The site on this bacterial RNase H type-1 domain-containing protein poses a mixed chemical problem. Acidic, basic and amide side chains share the surface with prolines and other nonpolar groups, so a binder must cover the greasy parts while compensating the polar ones for the water they lose.

Target sequence: MTLKVFTDGGSKGNPGPSSIGIVFYLDNKIVFKHKESIGIATNNDAEYLALIKALQIINPKSQDPNKFKVPNFQDIKQIQFFSDSRLMVNQVNGLFKVKNGKIKEYILKIRVLEQEISLPIAYSHIPREENAEADKLVNLA

Starting antibody Fv: VH: QITLKESGPTLVKPTQTLTLTCTVSGFSLSSREVHWIRQPPGKALEWLGVIDWEDIKAYNAAFMSRLTITKDNSKNQVVLTMNNMDPVDTATYYCARLGPGIQGFGYWGQGTLVTVSS VL: DIQMTQSPSSLSASVGDRVTITCKASQDVKFLLAWYQQKPGKAPKLLIYDGINRYTGVPDRFSGSGYGTDFTFTISSLQPEDIATYFCQQNKNYPYTFGQGTKLEIK

Co-folded model of the target and the binder:
Amino acid sequence: MTLKVFTDGGSKGNPGPSSIGIVFYLDNKIVFKHKESIGIATNNDAEYLALIKALQIINPKSQDPNKFKVPNFQDIKQIQFFSDSRLMVNQVNGLFKVKNGKIKEYILKIRVLEQEISLPIAYSHIPREENAEADKLVNLA
Amino acid sequence: QITLKESGPTLVKPTQTLTLTCTVSGFSLSSREVHWIRQPPGKALEWLGVIDWEDIKAYNAAFMSRLTITKDNSKNQVVLTMNNMDPVDTATYYCARLGPGIQGFGYWGQGTLVTVSS
Amino acid sequence: DIQMTQSPSSLSASVGDRVTITCKASQDVKFLLAWYQQKPGKAPKLLIYDGINRYTGVPDRFSGSGYGTDFTFTISSLQPEDIATYFCQQNKNYPYTFGQGTKLEIK
Repeated sequence: MTLKVFTDGGSKGNPGPSSIGIVFYLDNKIVFKHKESIGIATNNDAEYLALIKALQIINPKSQDPNKFKVPNFQDIKQIQFFSDSRLMVNQVNGLFKVKNGKIKEYILKIRVLEQEISLPIAYSHIPREENAEADKLVNLA
Repeated sequence: QITLKESGPTLVKPTQTLTLTCTVSGFSLSSREVHWIRQPPGKALEWLGVIDWEDIKAYNAAFMSRLTITKDNSKNQVVLTMNNMDPVDTATYYCARLGPGIQGFGYWGQGTLVTVSS
Repeated sequence: DIQMTQSPSSLSASVGDRVTITCKASQDVKFLLAWYQQKPGKAPKLLIYDGINRYTGVPDRFSGSGYGTDFTFTISSLQPEDIATYFCQQNKNYPYTFGQGTKLEIK
């Protein structure tokens, strides 16, 4: 079974008031949604923070007060993340060089969370229309 | 219904330029990517390149010096241009698209055989 | 470039047999691997994506497994209509690359 996770982040002003949206799917059914205001940030910061929060929600070792536990976690063989951010997906996949120190810190945190989760993880870039549920959460937050 | 269809010449001479058009229906090129893939007779498929909804292109380095992919969203057309054709470029040429929310080519054109010979 | 190597190159089996085809990537592709069926004169059809997931409308006799560099495609009970060539494909990195194919014939 594959856990599918759609993330989106957005900023009004870049930088400006920002929010994140995350949607989790099992067997093509939504099993959890998360939205959150994140204060003043850039679009790229919001995209990374959405991914990091999704990883924290999945991570059984996280001390995050968000109590959602992925149903049937023992049956999950792999996790696939989807984002409409070309920049973030290519940076996380190691296809683009990262020179920005803040982005390097985000990627380091992502790598730690990946090791703690201990399941195969992949990151895929998708068209914006395929990320509509996550985009809706960004707009509602 | 999502469709892709390749059209263009089926015979070109060595050194000539090939131009193939992929006409799409059932989706918008402003929100979807299209890939070009070819298959020489009896051989493996070869990925040639992609153009996406932001007009970002990627090419297979083996073909990059003579390959151009362009599109016209209003005409629902993606165009492959390949310069300096050689008999080894004889192949069936496909345009293809990823399936909805998946990382695999769920939609293919029927393909067009292009023969390169004198 | 990530090279994809399939085994065997051809295979002959009887209806009802379990058929197994393997695919090896030259580099780690995680689970970003697809399997296709191609019949003569036709475009490939996607069967399996992300290593293990059946594409819509694909019968449950078709399955995939593997992670990293070693992948397996299985037909649990071969049917007459399964005569085709089967290809693996990685979609982790551009250029996307395909295995050379396995021709499957019925005895």

All structures and binding effects described here are computed, not measured in a laboratory. Numbering is sequential along each chain rather than by an antibody scheme. Each trial mutates the working design, meaning the best one so far.

Q: What would you expect heavy-chain D52P + light-chain F31Y to do to binding?

A: Weaken it greatly, by prediction. Heavy-chain D52 forms a salt bridge with target R86, and light-chain F31 lies against target Q78, I79, Q80, P120, I121 and A122. The variant cannot be placed reliably on the target. Proline removes a charge and tyrosine adds a hydroxyl, and either could be responsible.

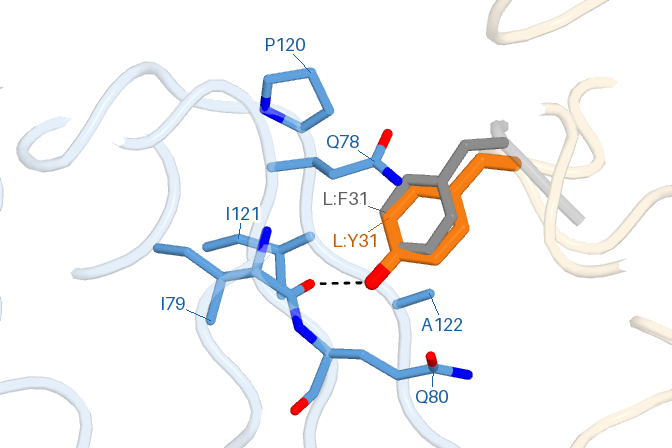
Light-chain F31Y near target Q78, Q80 and P120, with the old side chain gray, the new one orange and target residues blue. Throughout, dashed lines are the polar contacts of just the one model drawn; the text goes by what most predictions agree on, which may be fewer bonds.

Q: Would heavy-chain R32Y + W53V count as affinity-maturing?

A: No, predicted affinity erodes. Heavy-chain R32 pairs with target E130 and touches P127, while heavy-chain W53 covers target H125, I126 and P127. No dependable pose emerges, but tyrosine cannot supply arginine's charge, and valine offers much less surface than tryptophan.

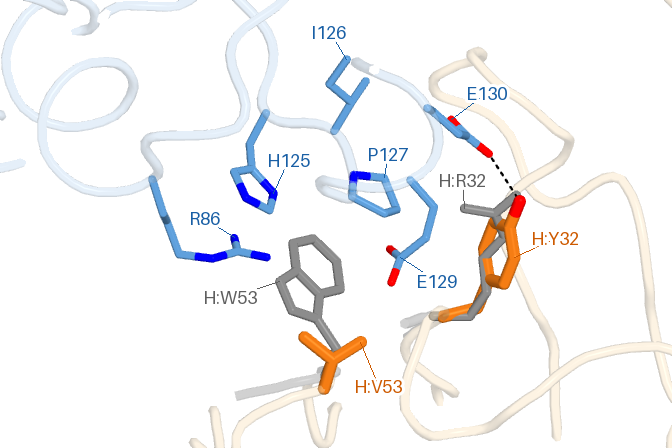
Heavy-chain R32Y + W53V with target H125, I126, P127 and E130.

Q: If heavy-chain W53N + I102Q + light-chain D50Q were made, would binding suffer?

A: Yes, modelled binding suffers badly. Besides removing the tryptophan ring, this alters light-chain D50, which hydrogen-bonds to target Q80 and has a backbone hydrogen bond with Q78. Heavy-chain I102 has no stable contact to lose. The variant's position is uncertain, and the effects cannot be separated.

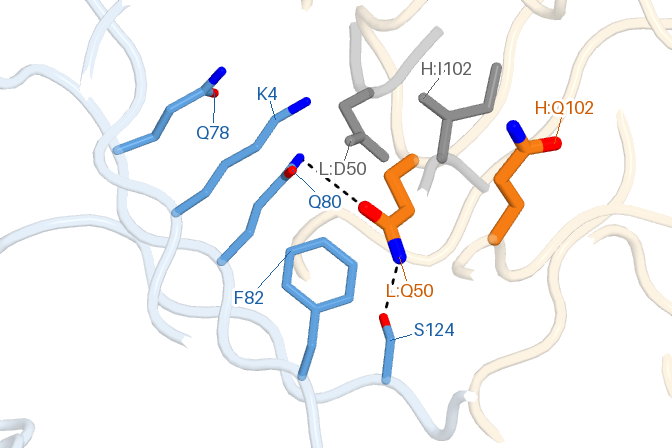
Light-chain D50Q and heavy-chain I102Q near target K4, Q78, Q80 and F82.

Q: A colleague thinks heavy-chain S31F + W53M + light-chain L32F binds more poorly than the working design. Do you agree?

A: Yes, it is predicted to bind far more poorly. Heavy-chain S31 hydrogen-bonds to target E129, and light-chain L32 touches target A122. Phenylalanines may crowd these spots, and methionine may replace a flat ring poorly, though there is no trustworthy pose to check.

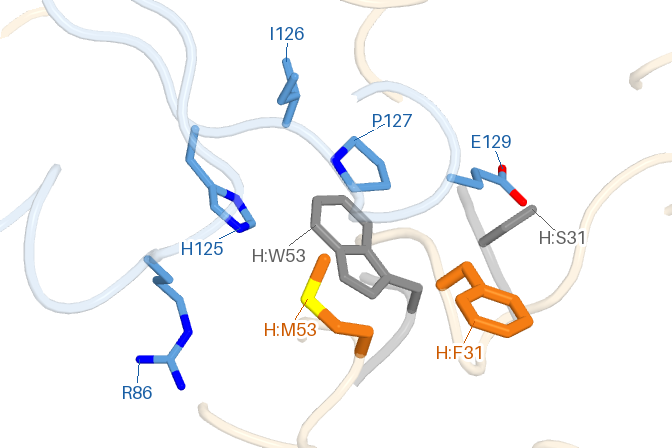
Heavy-chain S31F + W53M with target H125, P127 and E129.

Q: What, if anything, should heavy-chain S31Q + G99K + light-chain N93D do to binding?

A: Probably nothing, as predicted binding is about the same. Heavy-chain Q31 touches target E129 without serine's hydrogen bond, and heavy-chain K99, like the glycine, finds no lasting partner. Light-chain D93 loses a faint contact with target L95. Elsewhere, heavy-chain P100 meets target E130 while heavy-chain Q103 leaves target S124. The starting antibody remains the working design.

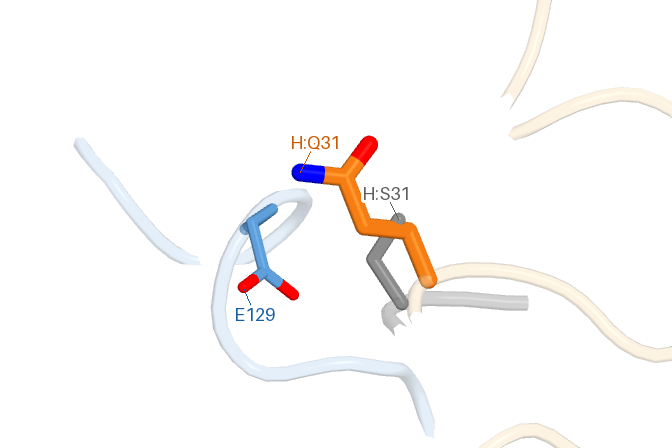
Heavy-chain S31Q beside target E129.

Q: Does heavy-chain R32H + W53S + light-chain I52S mature affinity?

A: No, computed affinity falls steeply, and the binding mode is unresolved. The serines probably give up the packing of heavy-chain W53 around target P127 and of light-chain I52 against target Q78. Histidine, mostly neutral, is also an unlikely substitute for arginine opposite target E130.

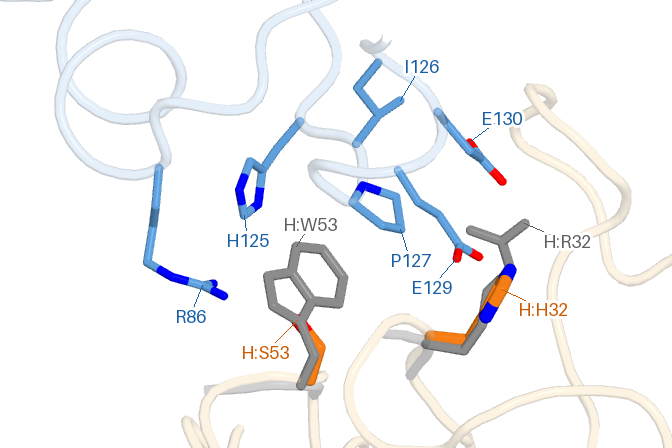
Heavy-chain R32H + W53S, laid onto the earlier design's pose, near target H125, P127 and E130.

Q: Would binding suffer with heavy-chain S31G + light-chain F31Y + D50N?

A: Yes, a large loss is predicted. Glycine drops the hydroxyl beside target E129, asparagine neutralizes a partner of target Q80, and tyrosine adds polarity to a closely packed ring. Without a credible pose, the cause stays open.

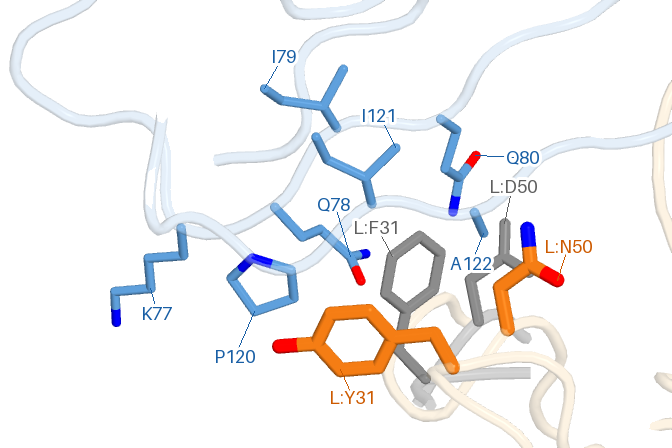
Light-chain F31Y + D50N with target Q78, Q80 and P120.

Q: Is my colleague right that heavy-chain R32N + light-chain F31Y + N53L weakens binding?

A: Yes, severely, according to the prediction. Asparagine cannot keep the salt bridge to target E130, and leucine lacks the polar group with which light-chain N53 can hydrogen-bond to target T2. Those losses could matter as much as the tyrosine, and the variant's placement is again doubtful.

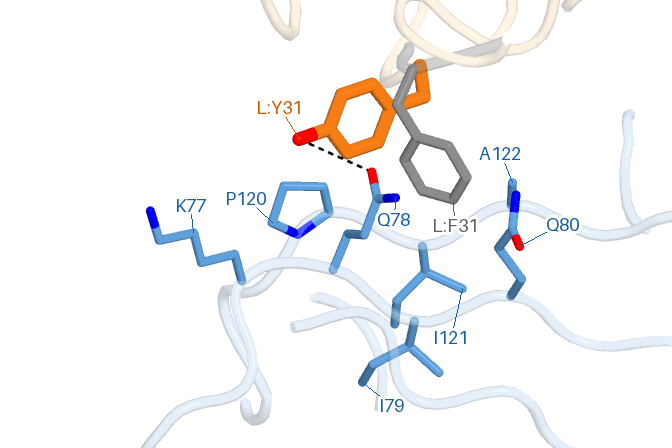
Light-chain F31Y among target K77, Q78, Q80 and P120.

Q: How would you expect heavy-chain G101M to affect binding?

A: It strengthens predicted binding. The glycine, in CDR-H3, offers only a backbone hydrogen bond with target E130. Methionine keeps that, adds another with target K4, and rests against target F6 and Y25. Its flexible, nonpolar side chain appears to suit aromatic surface that glycine cannot reach. The mutation joins the working design.

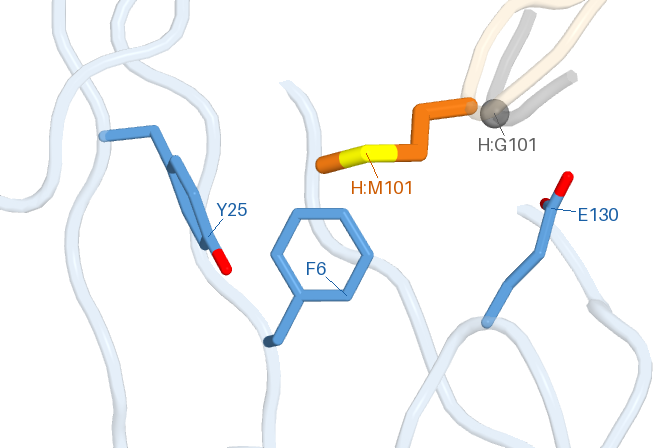
Heavy-chain G101M with target F6, Y25 and E130.

Q: Would you call heavy-chain D52L + W53M + light-chain F31Y affinity-maturing?

A: No, it sharply erodes predicted affinity and yields no convincing complex. A salt bridge to target R86 is removed while aromatic contacts on both chains are altered, which plausibly disturbs several anchors at once.

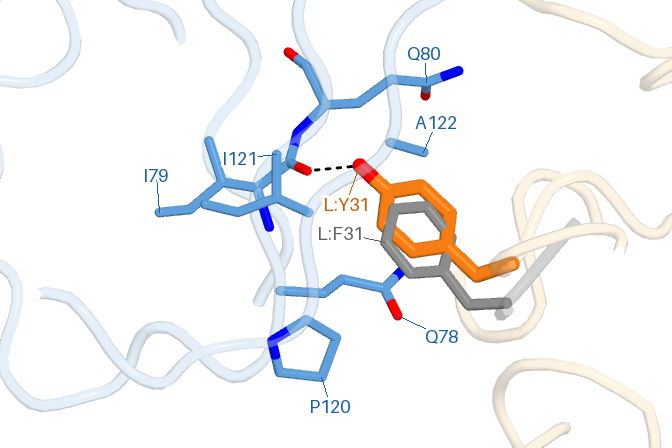
Light-chain F31Y beside target Q78, Q80, I121 and A122.

Q: If light-chain F31H alone were made, would binding suffer?

A: Yes, modelled binding drops greatly, leaving no reliable pose. This isolates the CDR-L1 phenylalanine, which spans target Q78, Q80 and P120 through A122. Histidine is aromatic but smaller and more polar, suggesting that this patch needs a hydrophobic ring.

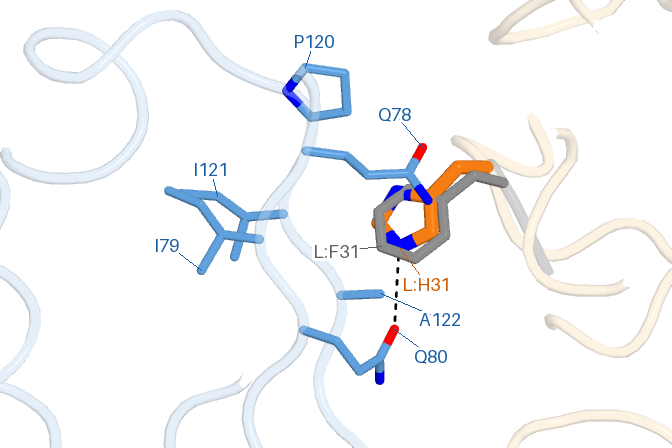
Light-chain F31H with target Q78, Q80, P120 and A122.

Q: Is it true, as a colleague suspects, that light-chain N53D binds more poorly than the working design?

A: No, it is predicted to bind more strongly, and it is carried forward. Both residues hydrogen-bond to target T2, so the contacts do not explain the gain. A carboxylate may accept that bond better, or benefit from the positive charge of nearby target K4.

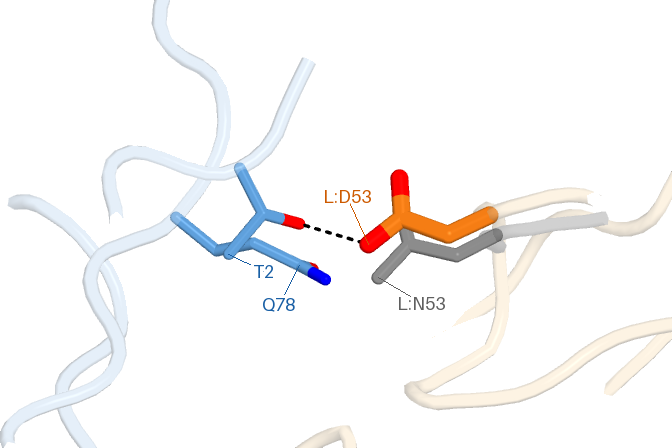
Light-chain N53D near target T2 and Q78.

Q: What would heavy-chain R32K + light-chain F31T do to binding strength?

A: Weaken it, by prediction. Lysine preserves the salt bridge with target E130 but loses arginine's contact with P127. Threonine touches target Q78 and hydrogen-bonds to Q80, yet abandons I79 and P120 through A122. Polar bonds seem not to repay the lost packing, although neither mutation is tested alone.

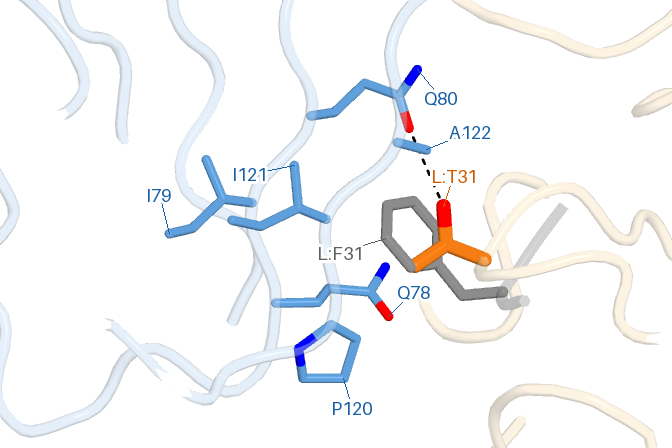
Light-chain F31T with target Q78, Q80 and P120.

Q: Is heavy-chain I56V + I102G an affinity-maturing change?

A: Yes, computed affinity rises, and both mutations are kept. Valine maintains isoleucine's contact with target R86. Heavy-chain position 102 goes from grazing target K4 to grazing Q80 and F82. Meanwhile, target K4 gains packing from heavy-chain M101 and a salt bridge with light-chain D50. Removing bulk may let these neighbors settle closer, but the credit belongs to the pair.

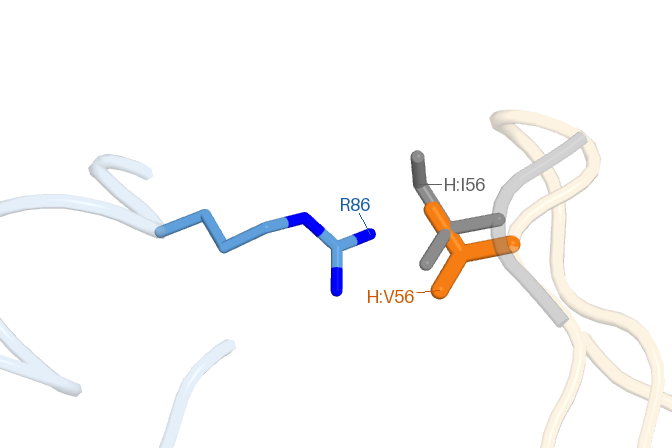
Heavy-chain I56V beside target R86.

Q: Would light-chain F31H hurt binding in this updated working design?

A: Yes, predicted binding again suffers greatly. Histidine retains most of phenylalanine's neighbors and hydrogen-bonds to target Q80, but leaves I79. Target K4 also loses its backbone hydrogen bond with heavy-chain M101 and its salt bridge with light-chain D50. Burying a polar ring here apparently costs more than a hydrogen bond returns.

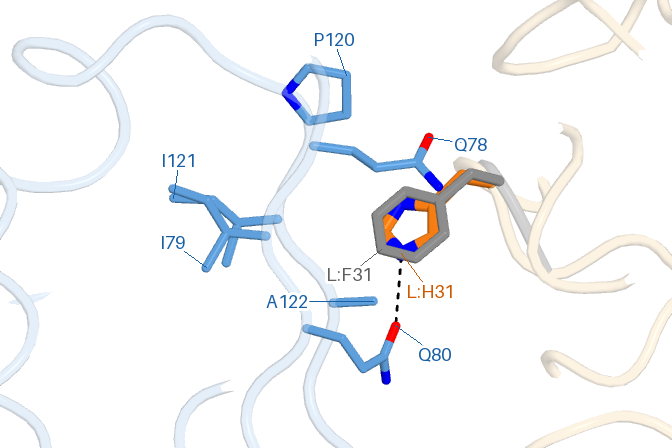
Light-chain F31H among target Q78, I79, Q80 and P120.

Q: My colleague expects heavy-chain S31D + light-chain K92R to bind more poorly. What is your opinion?

A: It binds more strongly in the prediction, so both mutations enter the working design. Aspartate touches target E129 where serine makes a hydrogen bond, and light-chain position 92 has no persistent contact before or after. The contacts leave this gain unexplained, especially as it brings like charges together.

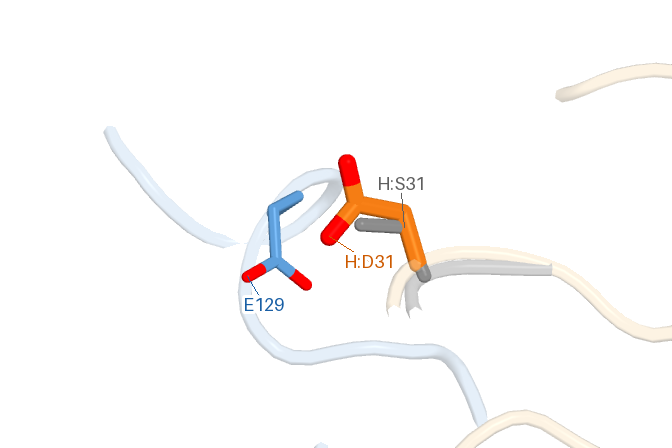
Heavy-chain S31D beside target E129.

Q: What effect would you expect from heavy-chain A58N + G106A + light-chain D50L?

A: Stronger predicted binding, and all three are kept. Leucine gives up the salt bridge with target K4, retains the backbone hydrogen bond with Q78 and lies against Q80. Light-chain Y49 now hydrogen-bonds to target K4, and heavy-chain M101 reaches target N28, while light-chain F31 leaves target I79. New packing and a replacement partner for the lysine may outweigh the lost charge pair. Neither mutated heavy-chain position contacts the target steadily, but either could help by shaping its loop.

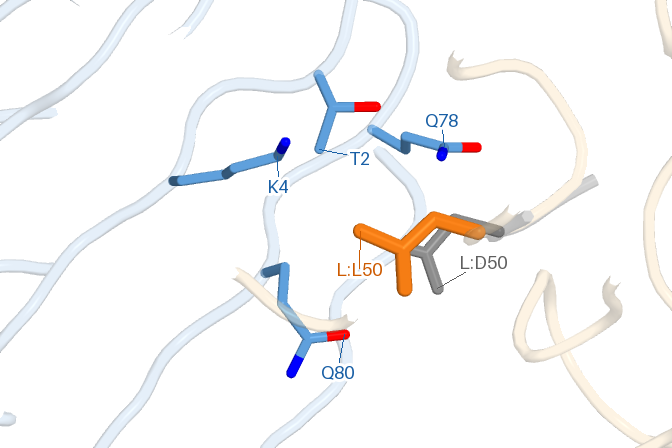
Light-chain D50L with target T2, K4, Q78 and Q80.

This working design is the best overall, with a confidently modelled interface and far better predicted binding than the start. It carries heavy-chain S31D + I56V + A58N + G101M + I102G + G106A and light-chain D50L + N53D + K92R.

Final sequence: VH: QITLKESGPTLVKPTQTLTLTCTVSGFSLSDREVHWIRQPPGKALEWLGVIDWEDVKNYNAAFMSRLTITKDNSKNQVVLTMNNMDPVDTATYYCARLGPMGQGFAYWGQGTLVTVSS VL: DIQMTQSPSSLSASVGDRVTITCKASQDVKFLLAWYQQKPGKAPKLLIYLGIDRYTGVPDRFSGSGYGTDFTFTISSLQPEDIATYFCQQNRNYPYTFGQGTKLEIK

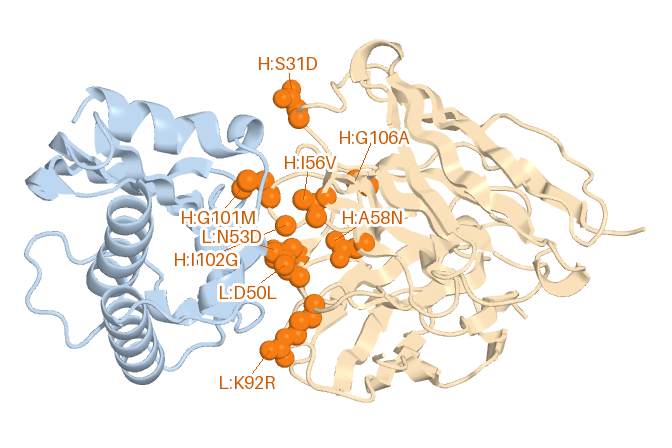
The final complex, with the target pale blue, the binder pale orange and side chains that differ from the start as orange spheres.

Against this target, the predictions favor nonpolar anchors bordered by charge pairs. The clearest preferences are phenylalanine at light-chain 31, over target Q78, Q80 and P120 through A122; methionine at heavy-chain 101, against target F6 and Y25; and aspartate at light-chain 53, which in the final design hydrogen-bonds to target T2 and forms a salt bridge with K4.

Combined mutations also support keeping heavy-chain W53 over target H125 through P127, heavy-chain R32 opposite target E130, and heavy-chain D52, which shares target R86 with the untested heavy-chain E54. There is more freedom at heavy-chain 31, 56 and 102 and at light-chain 50, where aspartate, valine, glycine and leucine respectively appear in improved designs.

The predictions disfavor polar replacements for light-chain F31, even those that add a hydrogen bond. Every variant that shrinks heavy-chain W53, or removes the charge at heavy-chain 32 or 52, also fares worse, though always alongside other mutations.